# Editing a minibinder against a DUF4440 domain-containing protein

The target is a DUF4440 domain-containing protein from Thermoactinomycetaceae.

Target sequence: MNEVFAYWYNTADLQKLLSLYEETAIHVTKEGETTVGLENIKKDLQLLLGLNGHMTSVNLSTVINGNIALLQAKFVLRDRSKENILVQGITSEVLRRQPDGSWKYMIDRPFSQIV

Starting binder: SRKEIIEKLEEAVEEAVEELKEEFGDDEGMENASADEIINFDDDGKFFLSVSLIISEDAPPEAADTFEEILEKKVKKVGDNIKLFASEIEQSSN

The predicted pose of the binder on its target:
Amino acid sequence: MNEVFAYWYNTADLQKLLSLYEETAIHVTKEGETTVGLENIKKDLQLLLGLNGHMTSVNLSTVINGNIALLQAKFVLRDRSKENILVQGITSEVLRRQPDGSWKYMIDRPFSQIV
Amino acid sequence: SRKEIIEKLEEAVEEAVEELKEEFGDDEGMENASADEIINFDDDGKFFLSVSLIISEDAPPEAADTFEEILEKKVKKVGDNIKLFASEIEQSSN
């Protein structure tokens, strides 16, 4: 799933990025604060897209139990030259299988380590 | 039809794991090989298939590349508008 996020990030498609989230999804900020809903997620995605970079994501772990999945991935956002890292992290996400068969983020924690 | 495509992709993943096991036979670390998949689609009919091969650290080093080759061929038979992401998760054997 995080590979799909990187795919849509790299096309700068905010609506496709938002479509990956449940309407009531919980987002955990870098500071560890929880926020709820697509309005807050949209604001964060707009800021991330404003960095105008190139994202790569590597899956580290996938655990599926029925309609719930726990994902862990490493993402790296580089500038357009790909010479400099703008942001990186190790994600922890919970996905839920939707009635239509697709999976969406239920909980998104893109910075899983608290320093 | 989305349901049919999802079912065919799930079958393709199961068949790819079975074919991988047949190719390596009874090699150590292949007995419990499995795969998990996450499927997405967009409103334009594009499908995304994310597959994690779950395999022993004792498995042959070429197993993951062989799996991806098998899976790519099977996914092509399902349709043309499918983006595949394949990865490996190693497990310690006991």

Every structure and binding outcome here is computed, and nothing is measured.

## I38->W and F85->H

Problem: The template, or best design so far, is the starting binder. Its loop residue I38 rests against target M1, I64, L95 and W103, and its strand residue F85 against target E3 and V4. What's the predicted binding outcome of I38->W with F85->H?

Solution: A large reduction. The candidate has no reliable pose, so its contacts are unknown. Tryptophan may crowd a hydrophobic patch, or histidine may be too polar to replace phenylalanine.

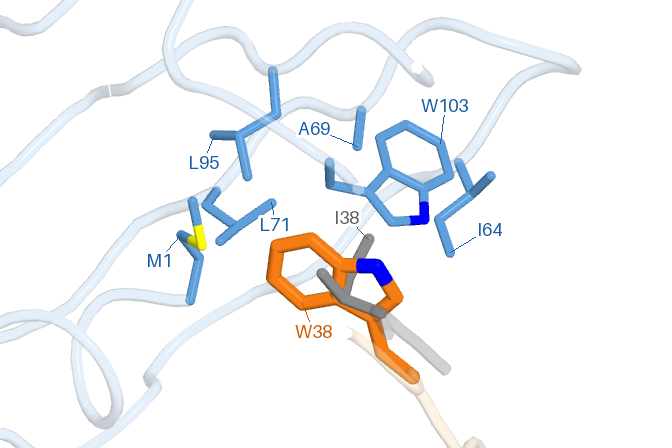
I38->W beside target M1, I64, L95 and W103, with the old side chain gray, the new one orange and target residues blue. In every panel, a dashed line is a polar contact in that particular model; some don't hold up in repeat predictions, and the text doesn't count them.

## I38->V and F48->G

Problem: Binder I38 lies on that same patch, while strand residue F48 covers target V4, Y7 and W8. In what direction, if any, would these edits move predicted binding?

Solution: Sharply downward, with no dependable placement on the target. Valine may underfill the patch, and glycine may loosen the strand.

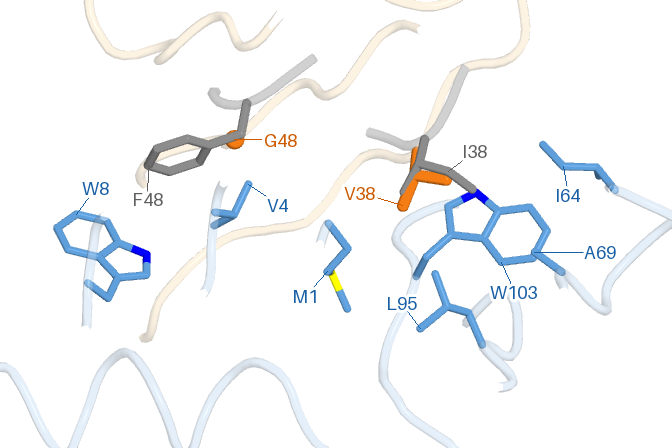
I38->V and F48->G near target M1, V4, W8, I64, L95 and W103.

## E37->P and K77->E

Problem: Binder loop residue E37 grazes target I64, and K77, in the second helix, makes no lasting target contact. Is the pair predicted to be beneficial, detrimental or neutral?

Solution: Beneficial, and this candidate becomes the template. P37 only brushes target I64 and W103, E77 stays clear, and binder S50 gains a hydrogen bond to target E3. Proline may steady the loop, though neither edit is tested alone.

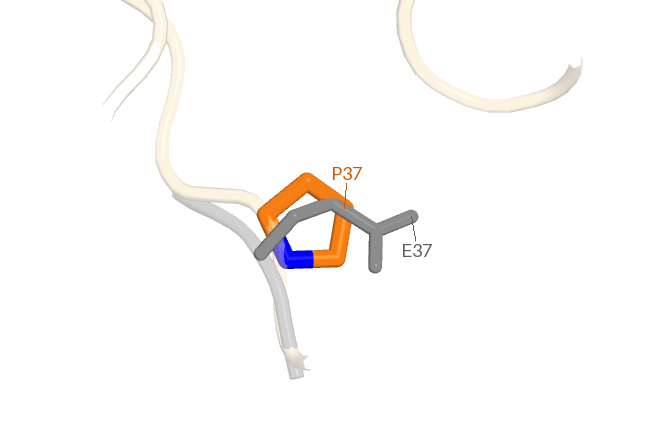
E37->P, with no target residue close enough to be drawn.

## I6->M and K83->I

Problem: Binder I6, in the first helix, meets target G101 and S102; strand residue K83 has no steady partner. Should this candidate be considered a predicted gain-of-binding variant?

Solution: No, it is predicted to lose binding. I83 reaches target Y7, but M6 keeps only G101, and binder D43 loses its salt bridge to target K16. Flexible methionine may fit this target loop less well than branched isoleucine.

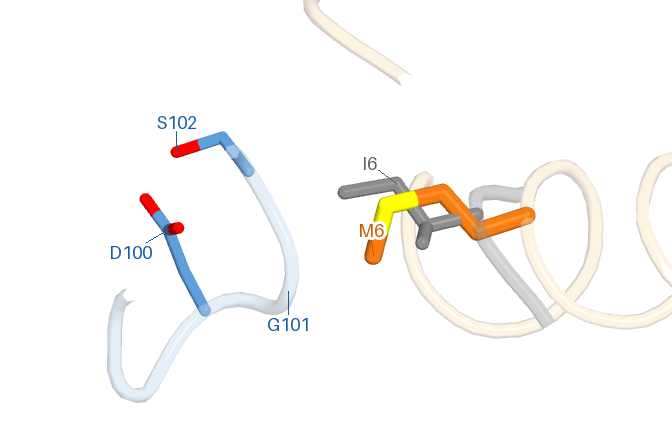
I6->M beside target D100, G101 and S102.

## I38->L and F48->P

Problem: Binder I38 touches target M1, I64, L95 and W103, and F48 spans V4, Y7 and W8 on a target helix. What's the predicted binding outcome?

Solution: A reduction. L38 shifts to target L71 and W103, and P48 retains only V4. The patch may need isoleucine's particular shape, but the paired edits leave the cause open.

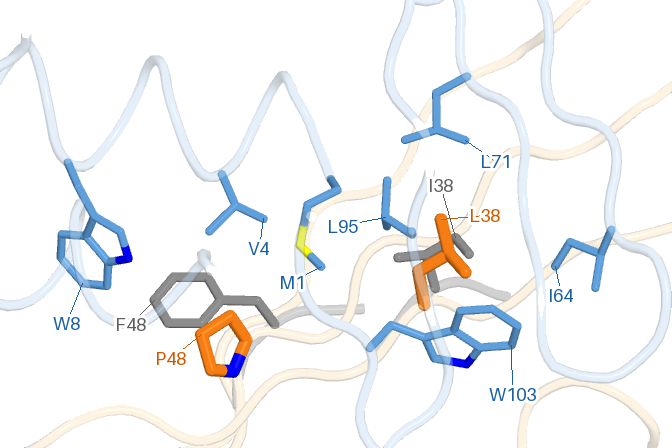
I38->L and F48->P among target M1, V4, W8, I64, L71, L95 and W103.

## I6->M and F41->E

Problem: Binder I6 sits against target G101 and S102, and loop residue F41 against target D100 and S102. Which way, if any, would predicted binding move?

Solution: Downward. M6 keeps its contacts this time, but E41 brings a negative charge close to target D100. Repulsion plausibly contributes.

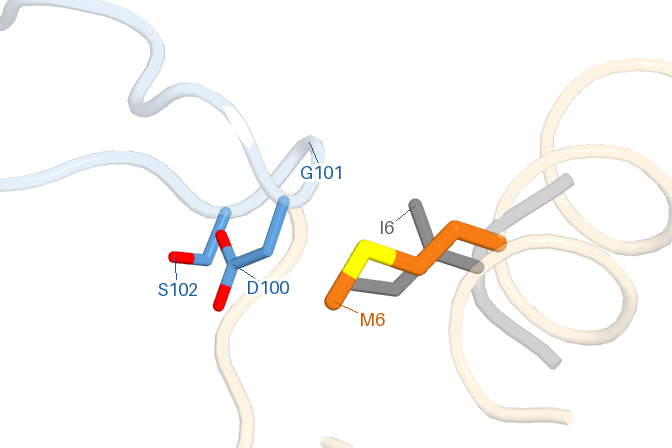
I6->M next to target D100, G101 and S102.

## D36->W and I89->R

Problem: Binder loop residue D36 leans on target I64, and strand residue I89 on target L60 and S61. Choose one predicted label: beneficial, detrimental or neutral.

Solution: Detrimental. W36 still meets I64, while R89 only skims target L60, S61 and T62. Binder S50 and S87 lose hydrogen bonds to target E3 and N59, so the added bulk may unsettle the fit.

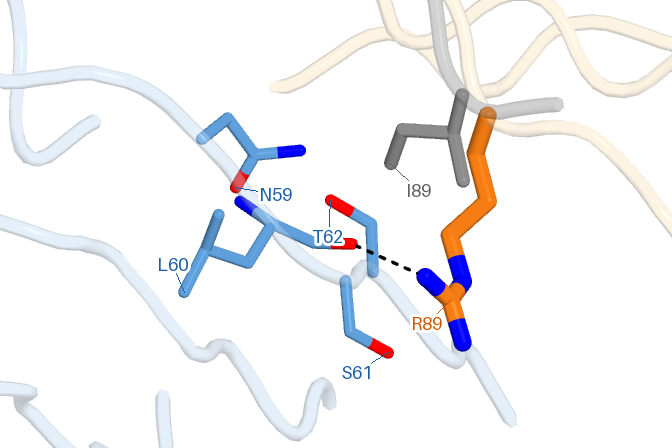
I89->R beside target N59, L60, S61 and T62.

## I6->Q and D36->Y

Problem: Binder I6 contacts target G101 and S102, and D36 contacts target I64. Is a gain of binding expected?

Solution: No, a loss is expected. Q6 holds only G101, Y36 stays on I64, and binder D44 loses its salt bridge to target K16. Both replacements at 6, and both aromatics at 36, accompany declines, suggesting the original residues fit better.

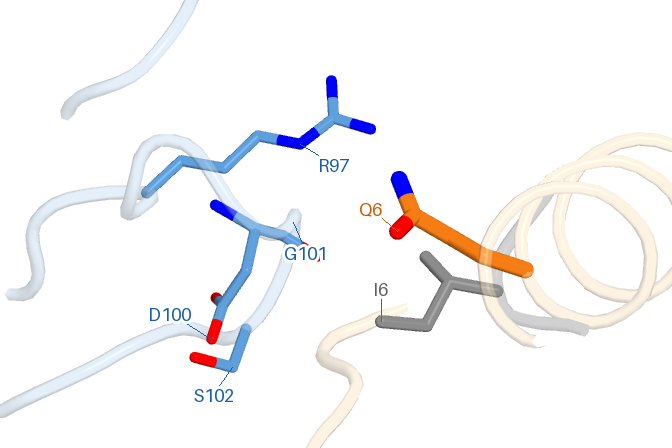
I6->Q near target R97, D100, G101 and S102.

## F85->W and I89->T

Problem: In the template, binder F85 covers target E3, V4 and Y7, and I89 meets target L60 and S61. What's the predicted binding outcome?

Solution: No meaningful shift, so the template stays. W85 covers the same residues, while T89 makes only glancing contact. A large aromatic ring seems sufficient at 85, and close packing at 89 looks dispensable.

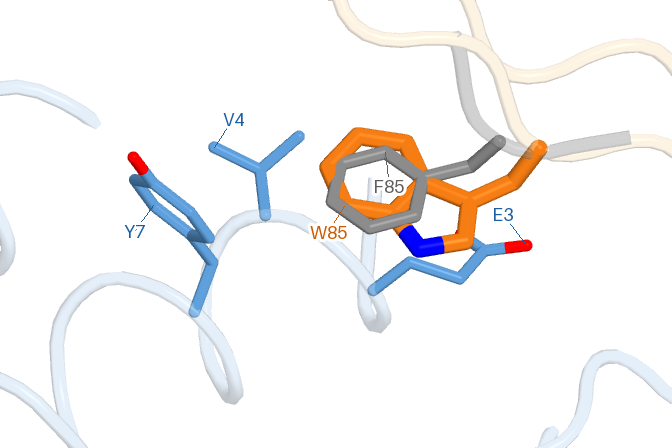
F85->W beside target E3, V4 and Y7.

## D44->Y and F85->I

Problem: Binder loop residue D44 forms a salt bridge with target K16, and F85 lies across target E3, V4 and Y7. In what direction, if any, would predicted binding move?

Solution: Downward. Y44 finds no regular partner, and I85 reaches only E3. Losing the charge pair, the broad ring or both could explain the decline.

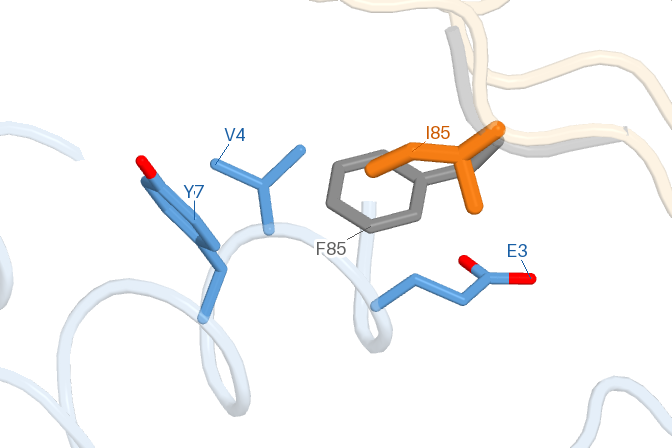
F85->I near target E3, V4 and Y7.

## N40->K and D42->T

Problem: In the binder's loop, N40 touches target M1 and hydrogen-bonds to the target W103 backbone. D42 touches target W8 and forms a salt bridge with target K16. Is the prediction beneficial, detrimental or neutral?

Solution: Detrimental. K40 turns toward target W8, S19 and L20, bonding to the S19 backbone but approaching positively charged K104. T42 keeps its packing, yet the K16 salt bridges from binder positions 42, 43 and 44 vanish. Poorer charge matching is a likely cause.

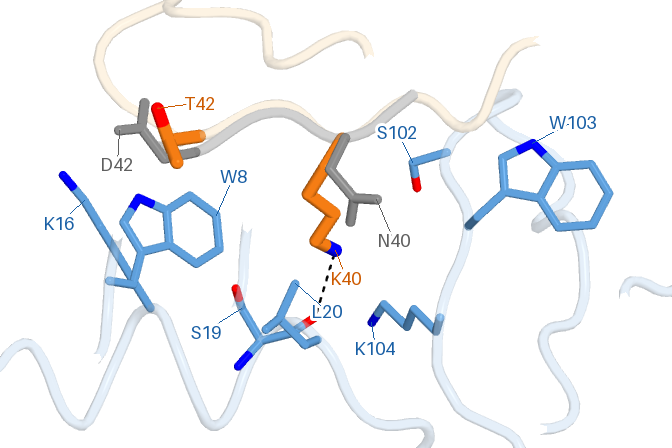
N40->K and D42->T among target W8, K16, S19, L20, W103 and K104.

## F41->R and S87->P

Problem: Binder F41 rests on target D100 and S102, and strand residue S87 hydrogen-bonds to target N59. Should this count as a predicted gain-of-binding variant?

Solution: No, predicted binding is about unchanged, and the template stays. R41 forms a salt bridge with D100, while P87 disengages from the target. The new charge pair may offset the lost hydrogen bond.

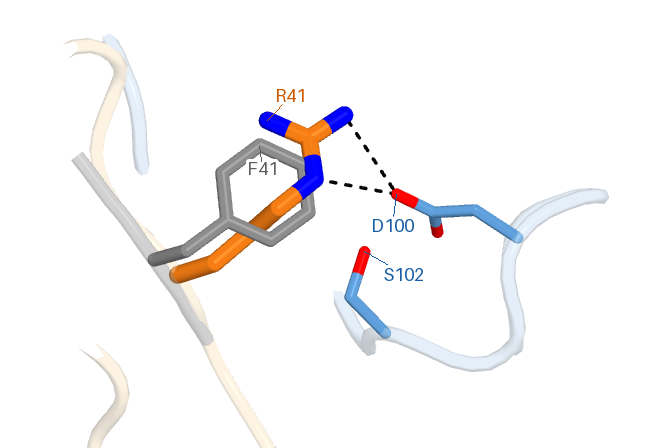
F41->R beside target D100 and S102.

## D43->P and F48->P

Problem: Binder loop residue D43 pairs with the charge of target K16, and F48 covers target V4, Y7 and W8. What's the predicted binding outcome?

Solution: An improvement, making this candidate the template. P43 nestles against target K16 and S19, P48 touches only V4, and binder R2 gains a salt bridge to target D100. The prolines may hold the loop and strand in a favorable shape. F48->P also appears in the decline with I38->L, so its effect seems to depend on the accompanying edit.

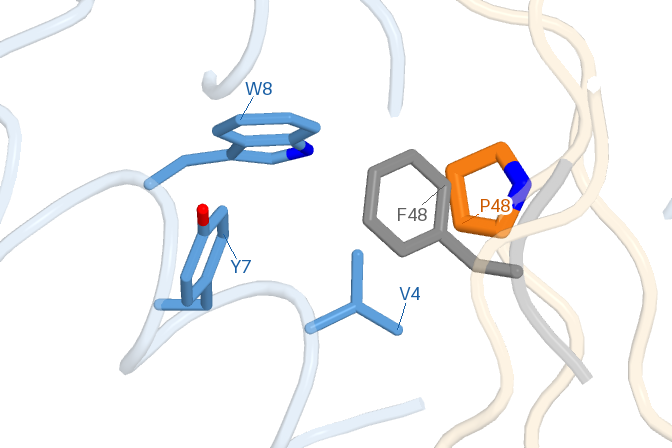
F48->P near target V4, Y7 and W8.

## D42->E and F85->S

Problem: In the new template, binder D42 makes a salt bridge with target K16, and F85 contacts target E3, V4 and Y7. Which way, if any, would predicted binding move?

Solution: Steeply downward, and the model cannot settle on a pose. Glutamate preserves the charge, so losing the ring at 85 is the likelier cause, although the longer acid could also matter.

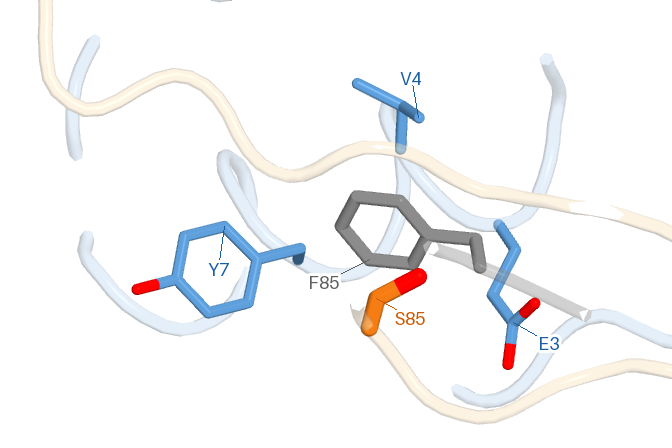
F85->S near target E3, V4 and Y7.

## P48->M and S50->D

Problem: On the binder's first strand, P48 touches target V4, and S50 hydrogen-bonds to the target M1 backbone. Choose one predicted label: beneficial, detrimental or neutral.

Solution: Strongly detrimental. M48 reaches target V4, Y7 and W8, and D50 bonds to target M1 and N59, but its charge sits near target E3. Repulsion, or the loss of proline's rigidity, may outweigh the added contacts.

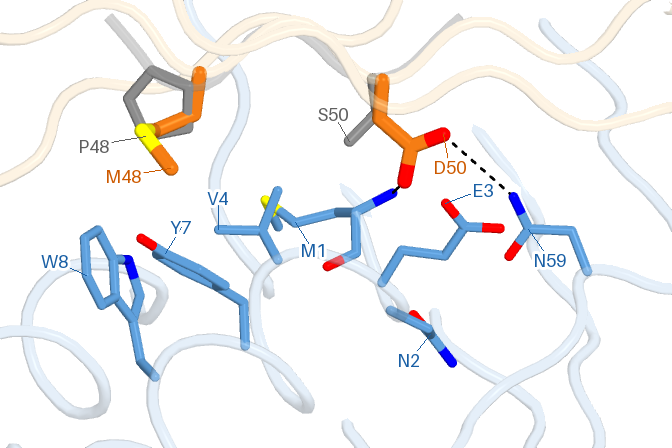
P48->M and S50->D among target M1, E3, V4, Y7, W8 and N59.

## S50->L and F85->T

Problem: Binder S50 bonds to the target M1 backbone, and F85 lies over target E3, V4 and Y7. Is this a predicted gain-of-binding variant?

Solution: No, the predicted loss is large, and no trustworthy pose emerges. Leucine lacks serine's hydroxyl and threonine lacks phenylalanine's broad face, so either edit could be responsible.

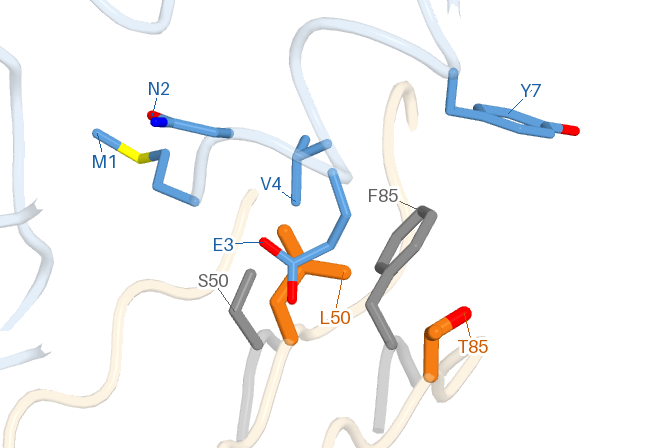
S50->L and F85->T, laid onto the template's pose, near target M1, E3, V4 and Y7.

## N40->W and I89->V

Problem: Binder N40 touches target L20 and bonds to the target W103 backbone, while I89 lies along target N59, L60 and S61. What's the predicted binding outcome?

Solution: No meaningful shift, so the template stays. W40 spreads over target N2, V4, L20, L71, L95 and Y105, and V89 drops out of steady contact. Binder P43 and D44 stop packing against target K16, so gains and losses may cancel.

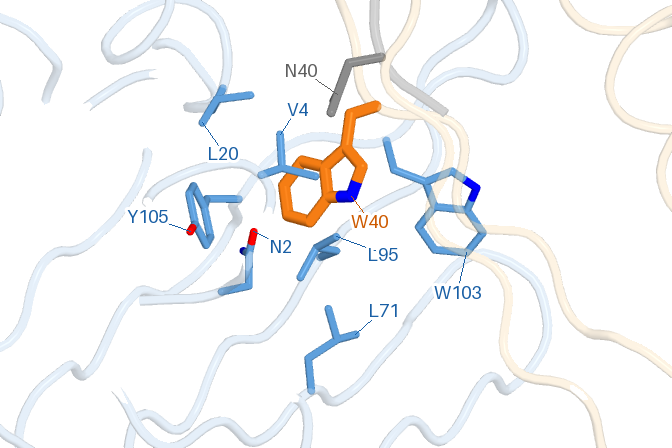
N40->W among target N2, V4, L20, L71, L95 and Y105.

## D36->S and F85->M

Problem: Binder D36 touches target I64, and F85 touches target E3, V4 and Y7. In what direction, if any, would predicted binding move?

Solution: Far downward. S36 and M85 keep the same partners, so the contacts do not explain the drop. Methionine may be a poor substitute for a rigid ring, or the acid at 36 may matter.

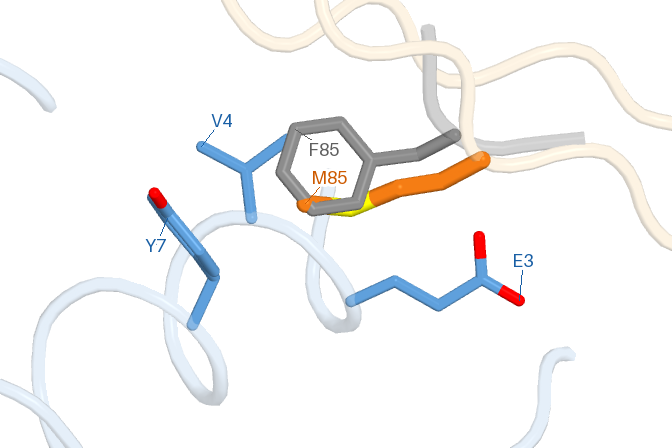
F85->M beside target E3, V4 and Y7.

## What the target wants

The best design carries E37->P, K77->E, D43->P and F48->P, and is predicted to bind far better than the starting binder.

Final binder: SRKEIIEKLEEAVEEAVEELKEEFGDDEGMENASADPIINFDPDGKFPLSVSLIISEDAPPEAADTFEEILEKKVKEVGDNIKLFASEIEQSSN

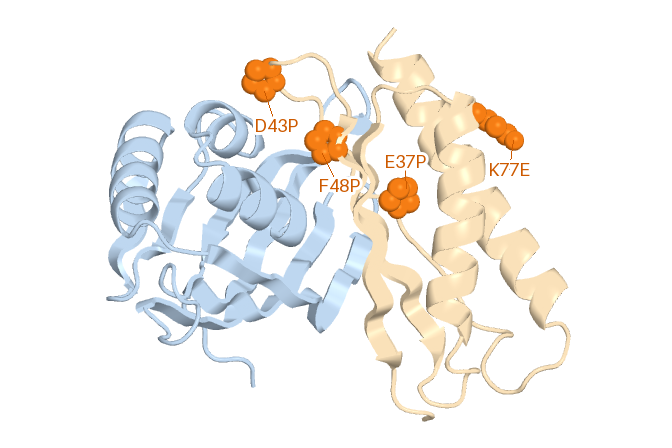
The final complex, with the target pale blue, the binder pale orange and side chains that differ from the start as orange spheres.

Edits come in pairs, so preferences at single positions are inferences. The predictions favor a large aromatic at binder 85, over target E3, V4 and Y7: only tryptophan replaces phenylalanine without a decline. They also favor isoleucine at 38, against target M1, L95 and W103, isoleucine at 6, by target G101 and S102, and a small serine at 50, bonded to the target M1 backbone.

The binder's loop holds the target W103 backbone through I39 and N40. Around it, the predictions favor keeping binder D36, the acids at 42 and 44 facing target K16, and the prolines at 37, 43 and 48. Binder 40, 41, 87 and 89 tolerate some substitutions.

The predictions argue against acids near target E3 or D100, a positive charge near target K104, and small or aliphatic side chains at binder 85. Extra contacts alone do not ensure better predicted binding.